# Antibody recognition of a DUF3331 protein from Paraburkholderia

The target was a DUF3331 domain-containing protein from Paraburkholderia, or possibly a single domain of it. Its site combined strands, a helix and neighbouring loops, and the binder was an antibody Fv. All structures here were predicted, and every verdict on binding was computed from their interfaces rather than measured.

Target sequence: MAARAVFNGRVPTIRSIEWQTDTTVLVSWSDATRGSYLDQTWRAGYARVSGVCALSGMSVKRGDVVFRPFHRGTAPPSNALDMILASVLTRYAAGQLVLA

Starting antibody: VH: EVKLHQSGAELVNPGASVKISCKAPGYTLIVFFIEWVKQRPGHGLEWIGEIYPGKGNTNYNEKFKDKATFTADTSSNTAYMQLSSLTSDDSAVYYCAKGNAEYWGQGTTVTVSS VL: DIELTQSPSSMYASLGERVTITCKASQDVSNALNWFQQKPGKSPKTLIYHASKLLDGVPSRFSGSGSGQDYSLIISSLEFEDMGIYYCLQARTPPYTFGGGTKLELK

Backbone model:
Amino acid sequence: MAARAVFNGRVPTIRSIEWQTDTTVLVSWSDATRGSYLDQTWRAGYARVSGVCALSGMSVKRGDVVFRPFHRGTAPPSNALDMILASVLTRYAAGQLVLA
Amino acid sequence: EVKLHQSGAELVNPGASVKISCKAPGYTLIVFFIEWVKQRPGHGLEWIGEIYPGKGNTNYNEKFKDKATFTADTSSNTAYMQLSSLTSDDSAVYYCAKGNAEYWGQGTTVTVSS
Amino acid sequence: DIELTQSPSSMYASLGERVTITCKASQDVSNALNWFQQKPGKSPKTLIYHASKLLDGVPSRFSGSGSGQDYSLIISSLEFEDMGIYYCLQARTPPYTFGGGTKLELK
């Protein structure tokens, strides 16, 4: 099964990822439609809905461990529903995720 | 500096089983893979396999698939490796490691008596 | 399985010397290559991940380089505390595999 071809799909451009704690990262990203963010806080949690991993393009199922943008109050960021699979993020940081 | 804490040394009889624990802090257990590694003098280091406690999936080195069983308890932030049907070849130091061996536990020495 | 060949298997070096240890993989590991140090009776301590990135708290005299199949660990100026055995580890393709080690001793 080919697990890597989807990275070139329609995911936002992740420009950098910086770990703060085991469950918190800073993500800098850009998207032609939704703008860009520098050092946006993402936190680990469970996926609330199905979707697509913003880093790899792989499917995300409800209940998967993901990193999601953190926000307070009722004013969500433009990418509030974006998710990165924790399994993908940790492999990417280690250099194991190599795209064809 | 060690960020994973493993259970203590084991002295066991041939044919028995042993279960080694590897405790991780906080959310680390469900976020990261836990790797298991065997070290013996003269045989170097061998990757036994890994578990992703966030989903429960495992990947075993074929050499160890009938020897080792991985489990995890996310409520206690602890991963486990059970070694079964012990022989003298199983006498070794066993390590757990976070991610792709970025941080290592302190090791657990298993000695199988004759 | 990907085989990692380390060179040299052992060496002596003086304080302040530049030390280079190499690791050659039997196939491309795409920078999924870690270096770690192990002192007698102690657990491994990872120094370098992703071929060239220093883990937090590792002295800057350590560096890693290489790509594809050929990787190096470099100690720019050897210190007394750098004695031990150095290993490479590929984490690209399961089963993950280790080099045979390089024993570094002070002259």

Numbering runs sequentially along each chain rather than by an antibody scheme. In the starting model, the first heavy-chain loop, CDR-H1, lay across target Trp19, Asp22, Thr23, Val65 and Phe67 and reached the helix at Ser87, Thr90 and Arg91. The light chain chiefly met the target loop around Gly95 and Gln96. Each mutant was made from the running best and compared with it.

## 1. Heavy-chain Val31Ile/Phe33Tyr

In CDR-H1, Val31 rested against target Phe67, and Phe33 against target Ser87 and Arg91. The predicted effect of Val31Ile/Phe33Tyr was improved engagement relative to the starting design, and both edits were carried forward.

Heavy-chain Ile31 kept target Phe67 and also reached Thr23 and Ala44, while heavy-chain Tyr33 retained its predecessor's partners. The extra carbon of isoleucine probably filled space over the strands, although neither edit was tested alone.

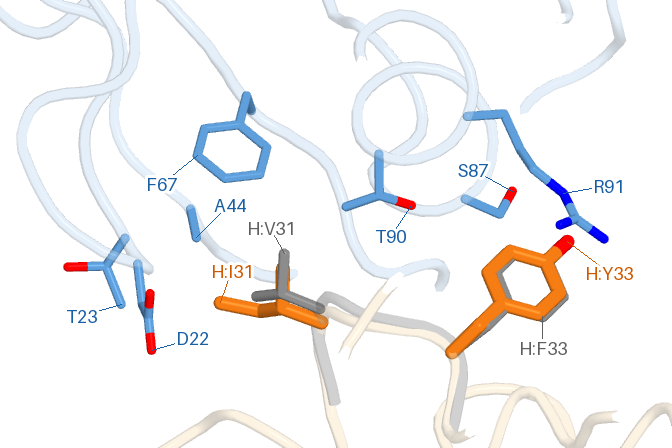
Heavy-chain Val31Ile/Phe33Tyr, with old side chains in gray, new ones in orange, and target residues including Thr23, Ala44, Phe67, Ser87 and Arg91 in blue. Dashes in these pictures mark polar contacts in a single prediction; the text counts only contacts that most of the models share.

## 2. Heavy-chain Lys98Phe/light-chain Ala91Phe

Heavy-chain Lys98, in CDR-H3, formed a salt bridge with target Asp22, and light-chain Ala91, in CDR-L3, grazed target Gln96. Replacing both with phenylalanine was predicted to weaken binding greatly, and the mutant was set aside.

The complex could not be modelled reliably, leaving the new contacts unknown. Phenylalanine cannot balance a carboxylate's charge, and a ring in place of the small alanine may also have crowded the target loop.

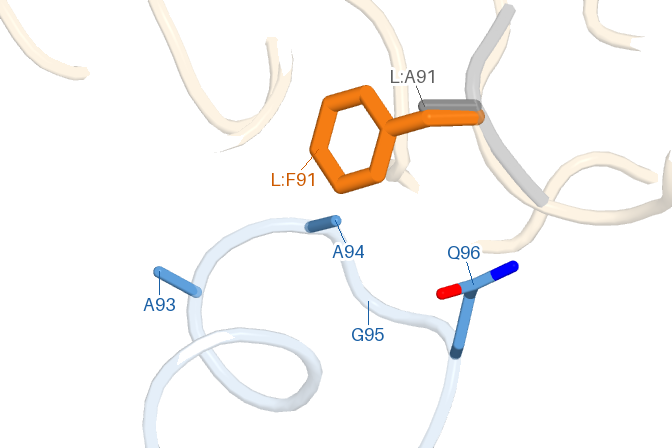
Light-chain Ala91Phe, laid onto the earlier design's pose, beside target Ala93, Ala94, Gly95 and Gln96.

## 3. Heavy-chain Ile30Lys/light-chain Ala91Gly

Heavy-chain Ile30 lay against target Val65, while light-chain Ala91 had only its glancing contact with target Gln96. Predicted binding by the Ile30Lys/Ala91Gly mutant trailed that of the running best, so neither edit was kept.

Heavy-chain Lys30 gave up target Val65 for a hydrogen bond to Tyr46, and the backbone of light-chain Gly91 hydrogen-bonded to target Gln96. Such bonds compete with water and may not have repaid the lost nonpolar contact. Glycine may also have loosened its loop.

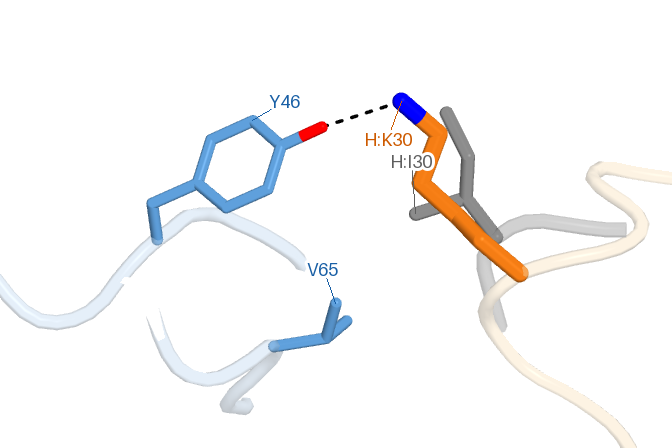
Heavy-chain Ile30Lys with target Tyr46 and Val65.

## 4. Heavy-chain Phe32Trp/Lys55Arg

Heavy-chain Phe32 sat among target Trp19, Asp22 and Thr90, and Lys55, in CDR-H2, just reached target Asp64. With Phe32Trp/Lys55Arg, computed binding went down, and the running best stood.

Heavy-chain Arg55 made a salt bridge with target Asp64, and heavy-chain Tyr33 gained a hydrogen bond to target Arg91. The new tryptophan, however, kept target Trp19 and Thr90 but lost Asp22. A poorer fit of the larger ring may have outweighed the polar gains.

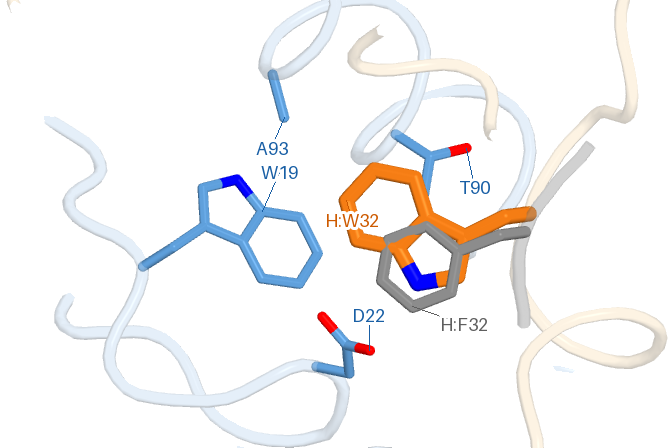
Heavy-chain Phe32Trp among target Trp19, Asp22, Thr90 and Ala93.

## 5. Heavy-chain Ile31Glu/Asn100Val

Heavy-chain Ile31 covered target Thr23, Ala44 and Phe67, while Asn100, in CDR-H3, brushed target Thr90, Ala94 and Gln96. Under Ile31Glu/Asn100Val, modelled binding was far worse, and the edits were dropped.

No dependable arrangement of the partners emerged. Burying glutamate on a largely nonpolar patch near target Asp22 would probably be costly, though the loss of asparagine's polar group could also have contributed.

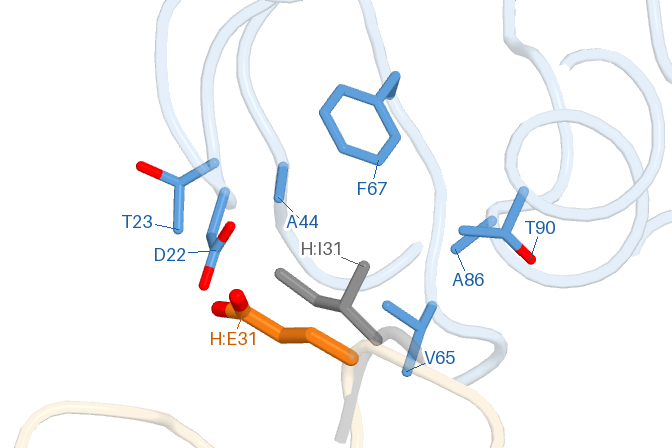
Heavy-chain Ile31Glu, laid onto the earlier design's pose, near target Asp22, Thr23, Ala44 and Phe67.

## 6. Heavy-chain Phe32Leu/Lys98Tyr

Both original residues met target Asp22, Lys98 through its charge and Phe32 through a ring that also touched target Trp19 and Thr90. The computed effect of Phe32Leu/Lys98Tyr was sharply reduced engagement, which left the running best in place.

The antibody's position was too uncertain to assign contacts. As in mutant 2, an aromatic residue had replaced the lysine, suggesting that the salt bridge mattered. Both mutants carried another edit, however, and here leucine offered less surface than the ring it replaced.

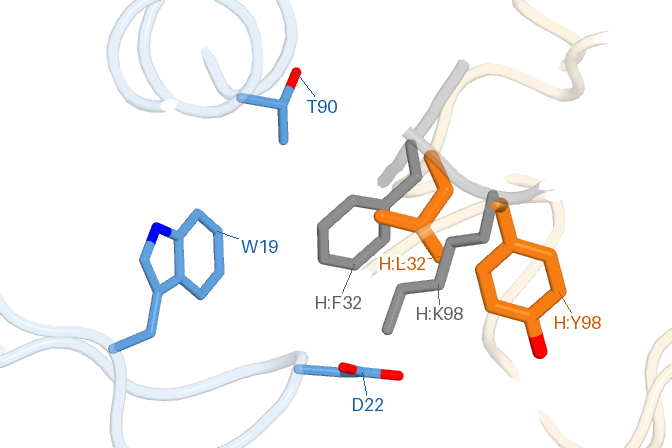
Heavy-chain Phe32Leu/Lys98Tyr, laid onto the earlier design's pose, with target Trp19, Asp22 and Thr90.

## 7. Heavy-chain Tyr52Asn/light-chain His50Tyr/Ala91Thr

Heavy-chain Tyr52 leaned on target Ser87 and hydrogen-bonded to its backbone. Light-chain His50, in CDR-L2, met target Gly95, and light-chain Ala91 skimmed target Gln96. Tyr52Asn/His50Tyr/Ala91Thr was predicted to weaken binding severely and was not retained.

Without a trustworthy model of the complex, the cause remained open. Asparagine may have been too short to reach the helix, while both light-chain edits added bulk close to the target loop.

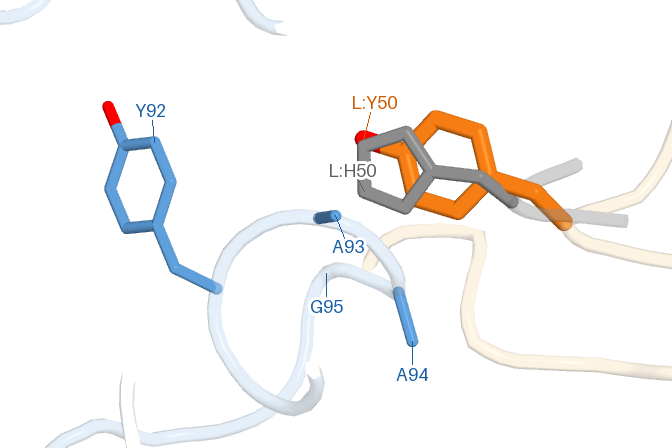
Light-chain His50Tyr beside target Tyr92, Ala93, Ala94 and Gly95.

## 8. Heavy-chain Ile30Thr/Tyr33Leu

Heavy-chain Ile30 contacted target Val65 on a strand, and heavy-chain Tyr33 lay along target Ser87 and Arg91 on the helix. Predicted binding by the Ile30Thr/Tyr33Leu mutant fell far behind that of the running best, and it was discarded.

The prediction settled on no reliable binding mode. Threonine is smaller and more polar than isoleucine, and leucine lacks a flat face to lay against arginine, so CDR-H1 may have lost support on both surfaces.

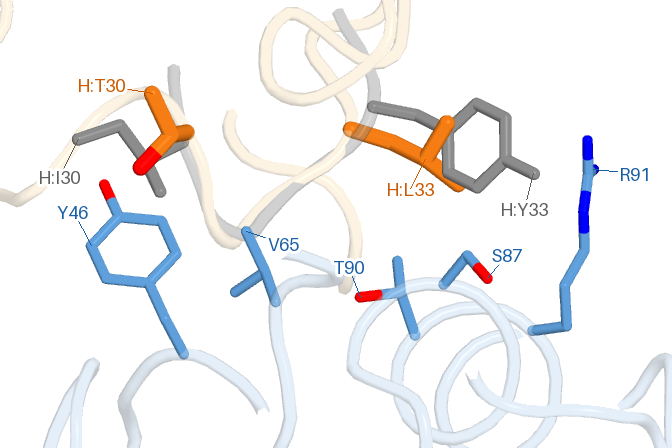
Heavy-chain Ile30Thr/Tyr33Leu with target Tyr46, Val65, Ser87, Thr90 and Arg91.

## 9. Heavy-chain Ile31Ser/Tyr52Asp

Heavy-chain Ile31 occupied the patch around target Phe67, and heavy-chain Tyr52 held target Ser87. With Ile31Ser/Tyr52Asp, expected binding dropped steeply, and the running best was unchanged.

The new contacts could not be established. Both edits exchanged a large contact surface for a small polar group. Together with mutants 5 and 7, this suggested a need for nonpolar bulk or a ring at these positions, without isolating either.

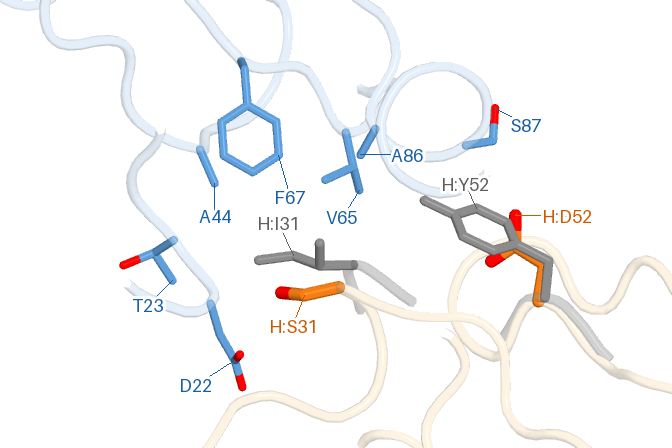
Heavy-chain Ile31Ser/Tyr52Asp, laid onto the earlier design's pose, near target Thr23, Ala44, Phe67 and Ser87.

## 10. Light-chain Pro94Tyr/Tyr96Glu

In CDR-L3, Pro94 had no consistent partner, whereas Tyr96 hydrogen-bonded to target Arg91 and Gln96. Under Pro94Tyr/Tyr96Glu, predicted binding was much worse, and the pair was rejected.

The antibody shifted on the target. Light-chain Glu96 kept the bond to target Gln96, and light-chain Tyr94 took over the bond to target Arg91. Light-chain Asn34 and His50 gained hydrogen bonds to the target backbone at Ala94 and Tyr92, respectively, but heavy-chain Tyr52 lost its bond to target Ser87. The original light-chain tyrosine may have steadied an orientation that suited the whole interface better.

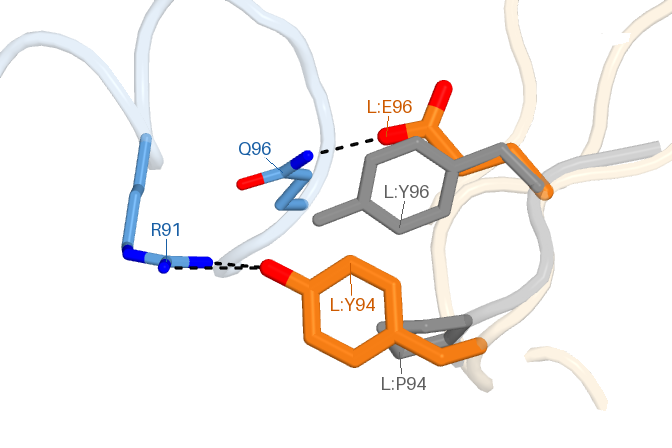
Light-chain Pro94Tyr/Tyr96Glu with target Arg91 and Gln96, the old binder laid onto the new pose.

## 11. Heavy-chain Asn59Ser/light-chain Ala32Tyr

Heavy-chain Asn59, in CDR-H2, made marginal contact with target Arg91, as did light-chain Ala32, in CDR-L1, with target Gly95. Asn59Ser/Ala32Tyr left computed engagement comparable to that of the running best and was not adopted.

Light-chain Tyr32 spread over target Gly95, Gln96 and Leu97, and heavy-chain Tyr33 hydrogen-bonded to target Arg91, while heavy-chain Ser59 made no lasting contact. The added contacts did not explain the level result; the edits may have offset each other or each mattered little.

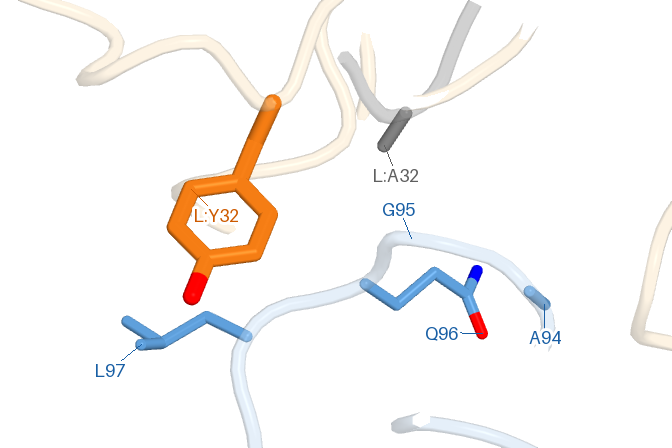
Light-chain Ala32Tyr beside target Ala94, Gly95, Gln96 and Leu97.

## 12. Heavy-chain Thr28Arg/Glu50Met

Thr28, in CDR-H1, lightly touched target Asp22, and Glu50, in CDR-H2, formed a salt bridge with target Arg91. Thr28Arg/Glu50Met was predicted to weaken binding drastically and went no further.

The antibody could not be placed with confidence. Methionine approximates glutamate's size without its charge, so target Arg91 was probably left without a counterion. The long new arginine may have caused a separate difficulty.

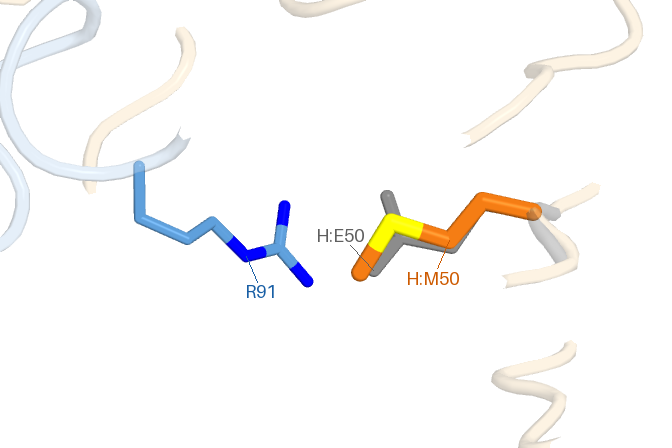
Heavy-chain Glu50Met, laid onto the earlier design's pose, with target Arg91.

## 13. Heavy-chain Asn100Ser/Ala101Arg/light-chain Ala32Tyr

Heavy-chain Asn100 grazed target Thr90, Ala94 and Gln96, heavy-chain Ala101 had no regular contact, and light-chain Ala32 just met target Gly95. Predicted binding by the Asn100Ser/Ala101Arg/Ala32Tyr mutant surpassed that of the running best, and all three edits were carried forward.

Heavy-chain Ser100 settled against target Thr90, and heavy-chain Arg101 against target Trp19. Light-chain Tyr32 covered target Gln96 and Leu97, and light-chain Tyr49 reached target Gly95. Hydrogen bonds appeared from light-chain Asn34 to the backbone of target Ala94, and from heavy-chain Tyr33 to target Arg91.

Arginine pairs well with tryptophan's electron-rich ring. Since Ala32Tyr had brought no net gain in mutant 11, the CDR-H3 edits plausibly contributed, although the tyrosine was never tested alone.

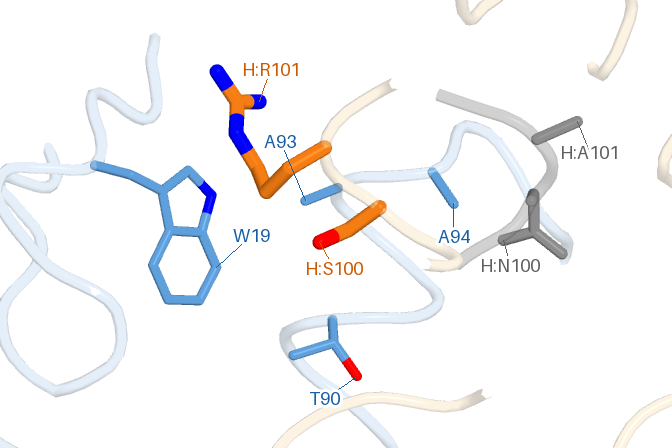
Heavy-chain Asn100Ser/Ala101Arg with target Trp19, Thr90, Ala93 and Ala94, the old binder laid onto the new pose.

## 14. Heavy-chain Phe32Tyr/light-chain Arg92Tyr

Heavy-chain Phe32 still lay among target Trp19, Asp22 and Thr90, and light-chain Arg92, in CDR-L3, rested on target Leu97. With Phe32Tyr/Arg92Tyr, modelled binding stayed about where it was, and the running best was retained.

Both tyrosines preserved these contacts, and heavy-chain Tyr32 added a hydrogen bond to the backbone of target Asp22. Heavy-chain Thr28 meanwhile traded its own bond to that aspartate for simple contact, perhaps cancelling the gain. Extra packing at target Tyr46 and Gly95 brought no evident net benefit, nor did separating light-chain Asp56 from the like charge of target Glu18.

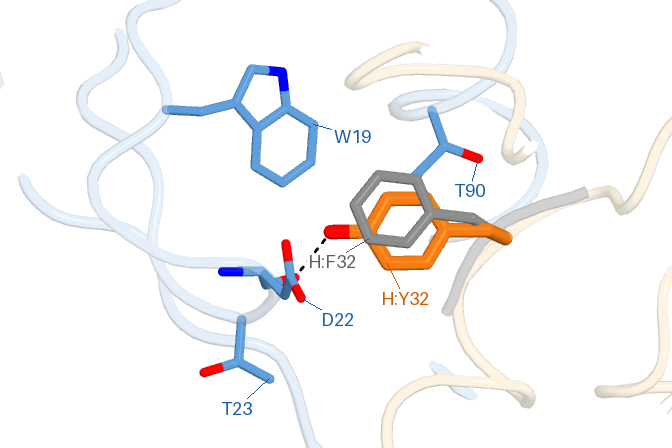
Heavy-chain Phe32Tyr among target Trp19, Asp22, Thr23 and Thr90.

## 15. Heavy-chain Gly99Tyr/light-chain Pro94Gln

Heavy-chain Gly99, in CDR-H3, brushed target Ala94, and light-chain Pro94 lacked a stable partner. Under Gly99Tyr/Pro94Gln, predicted binding was better, and both edits were kept.

Heavy-chain Tyr99 only skimmed target Ala94 and Gln96, and light-chain Gln94 scarcely reached target Arg91, so direct contacts explained little. Heavy-chain Arg101, however, now also lay against target Thr21. Because glycine and proline strongly influence backbone shape, the benefit may have come from adjustments in the loops.

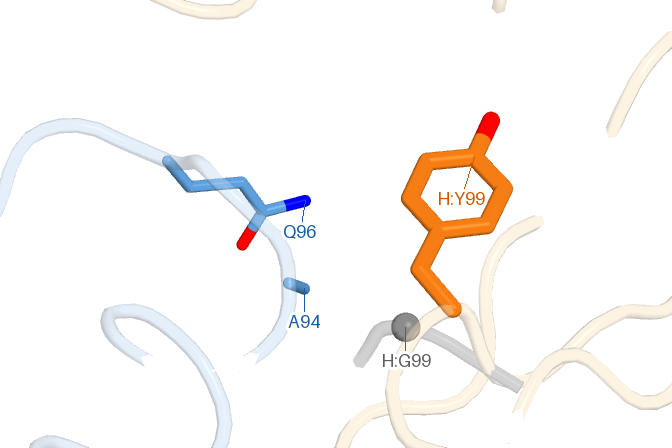
Heavy-chain Gly99Tyr beside target Ala94 and Gln96.

## The resulting antibody

Mutant 15 was the best design overall, with a confidently modelled interface and far better predicted binding than the start. It carried heavy-chain Val31Ile/Phe33Tyr/Gly99Tyr/Asn100Ser/Ala101Arg and light-chain Ala32Tyr/Pro94Gln.

Final antibody: VH: EVKLHQSGAELVNPGASVKISCKAPGYTLIIFYIEWVKQRPGHGLEWIGEIYPGKGNTNYNEKFKDKATFTADTSSNTAYMQLSSLTSDDSAVYYCAKYSREYWGQGTTVTVSS VL: DIELTQSPSSMYASLGERVTITCKASQDVSNYLNWFQQKPGKSPKTLIYHASKLLDGVPSRFSGSGSGQDYSLIISSLEFEDMGIYYCLQARTQPYTFGGGTKLELK

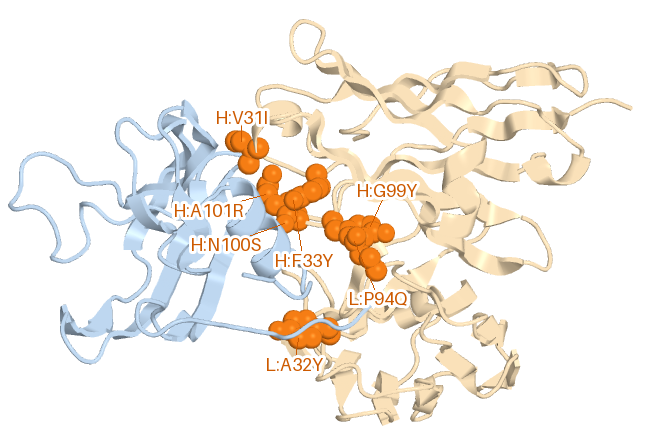
The whole final complex, with the target in pale blue, the binder in pale orange, and side chains that differ from the start as orange spheres.

## What the target wants from a binder

The predictions favored complementary charges set among closely fitted side chains, although grouped edits made each positional preference an inference. In the final model, heavy-chain Lys98 and Arg101 paired with target Asp22, heavy-chain Glu50 with target Arg91, and heavy-chain Lys55 with target Asp64.

On the heavy chain, they favored isoleucine at 30 and 31 over target Val65 and Phe67, phenylalanine or tyrosine at 32 beside target Trp19, and aromatic rings at 33 and 52 along the helix. The preferred CDR-H3 combined tyrosine at 99, a small polar residue at 100 and arginine at 101. On the light chain, the favored set was tyrosine at 32 over the target loop, alanine at 91, glutamine at 94, and tyrosine at 96 spanning target Arg91 and Gln96.

The predictions argued against removing the charge at heavy-chain 50 or 98, placing polar residues at heavy-chain 30 or 31, enlarging heavy-chain 32 to tryptophan, stripping the interface's aromatic rings, or adding bulk at light-chain 91. New hydrogen bonds alone were a poor guide, since they appeared whether computed binding rose, fell or held level.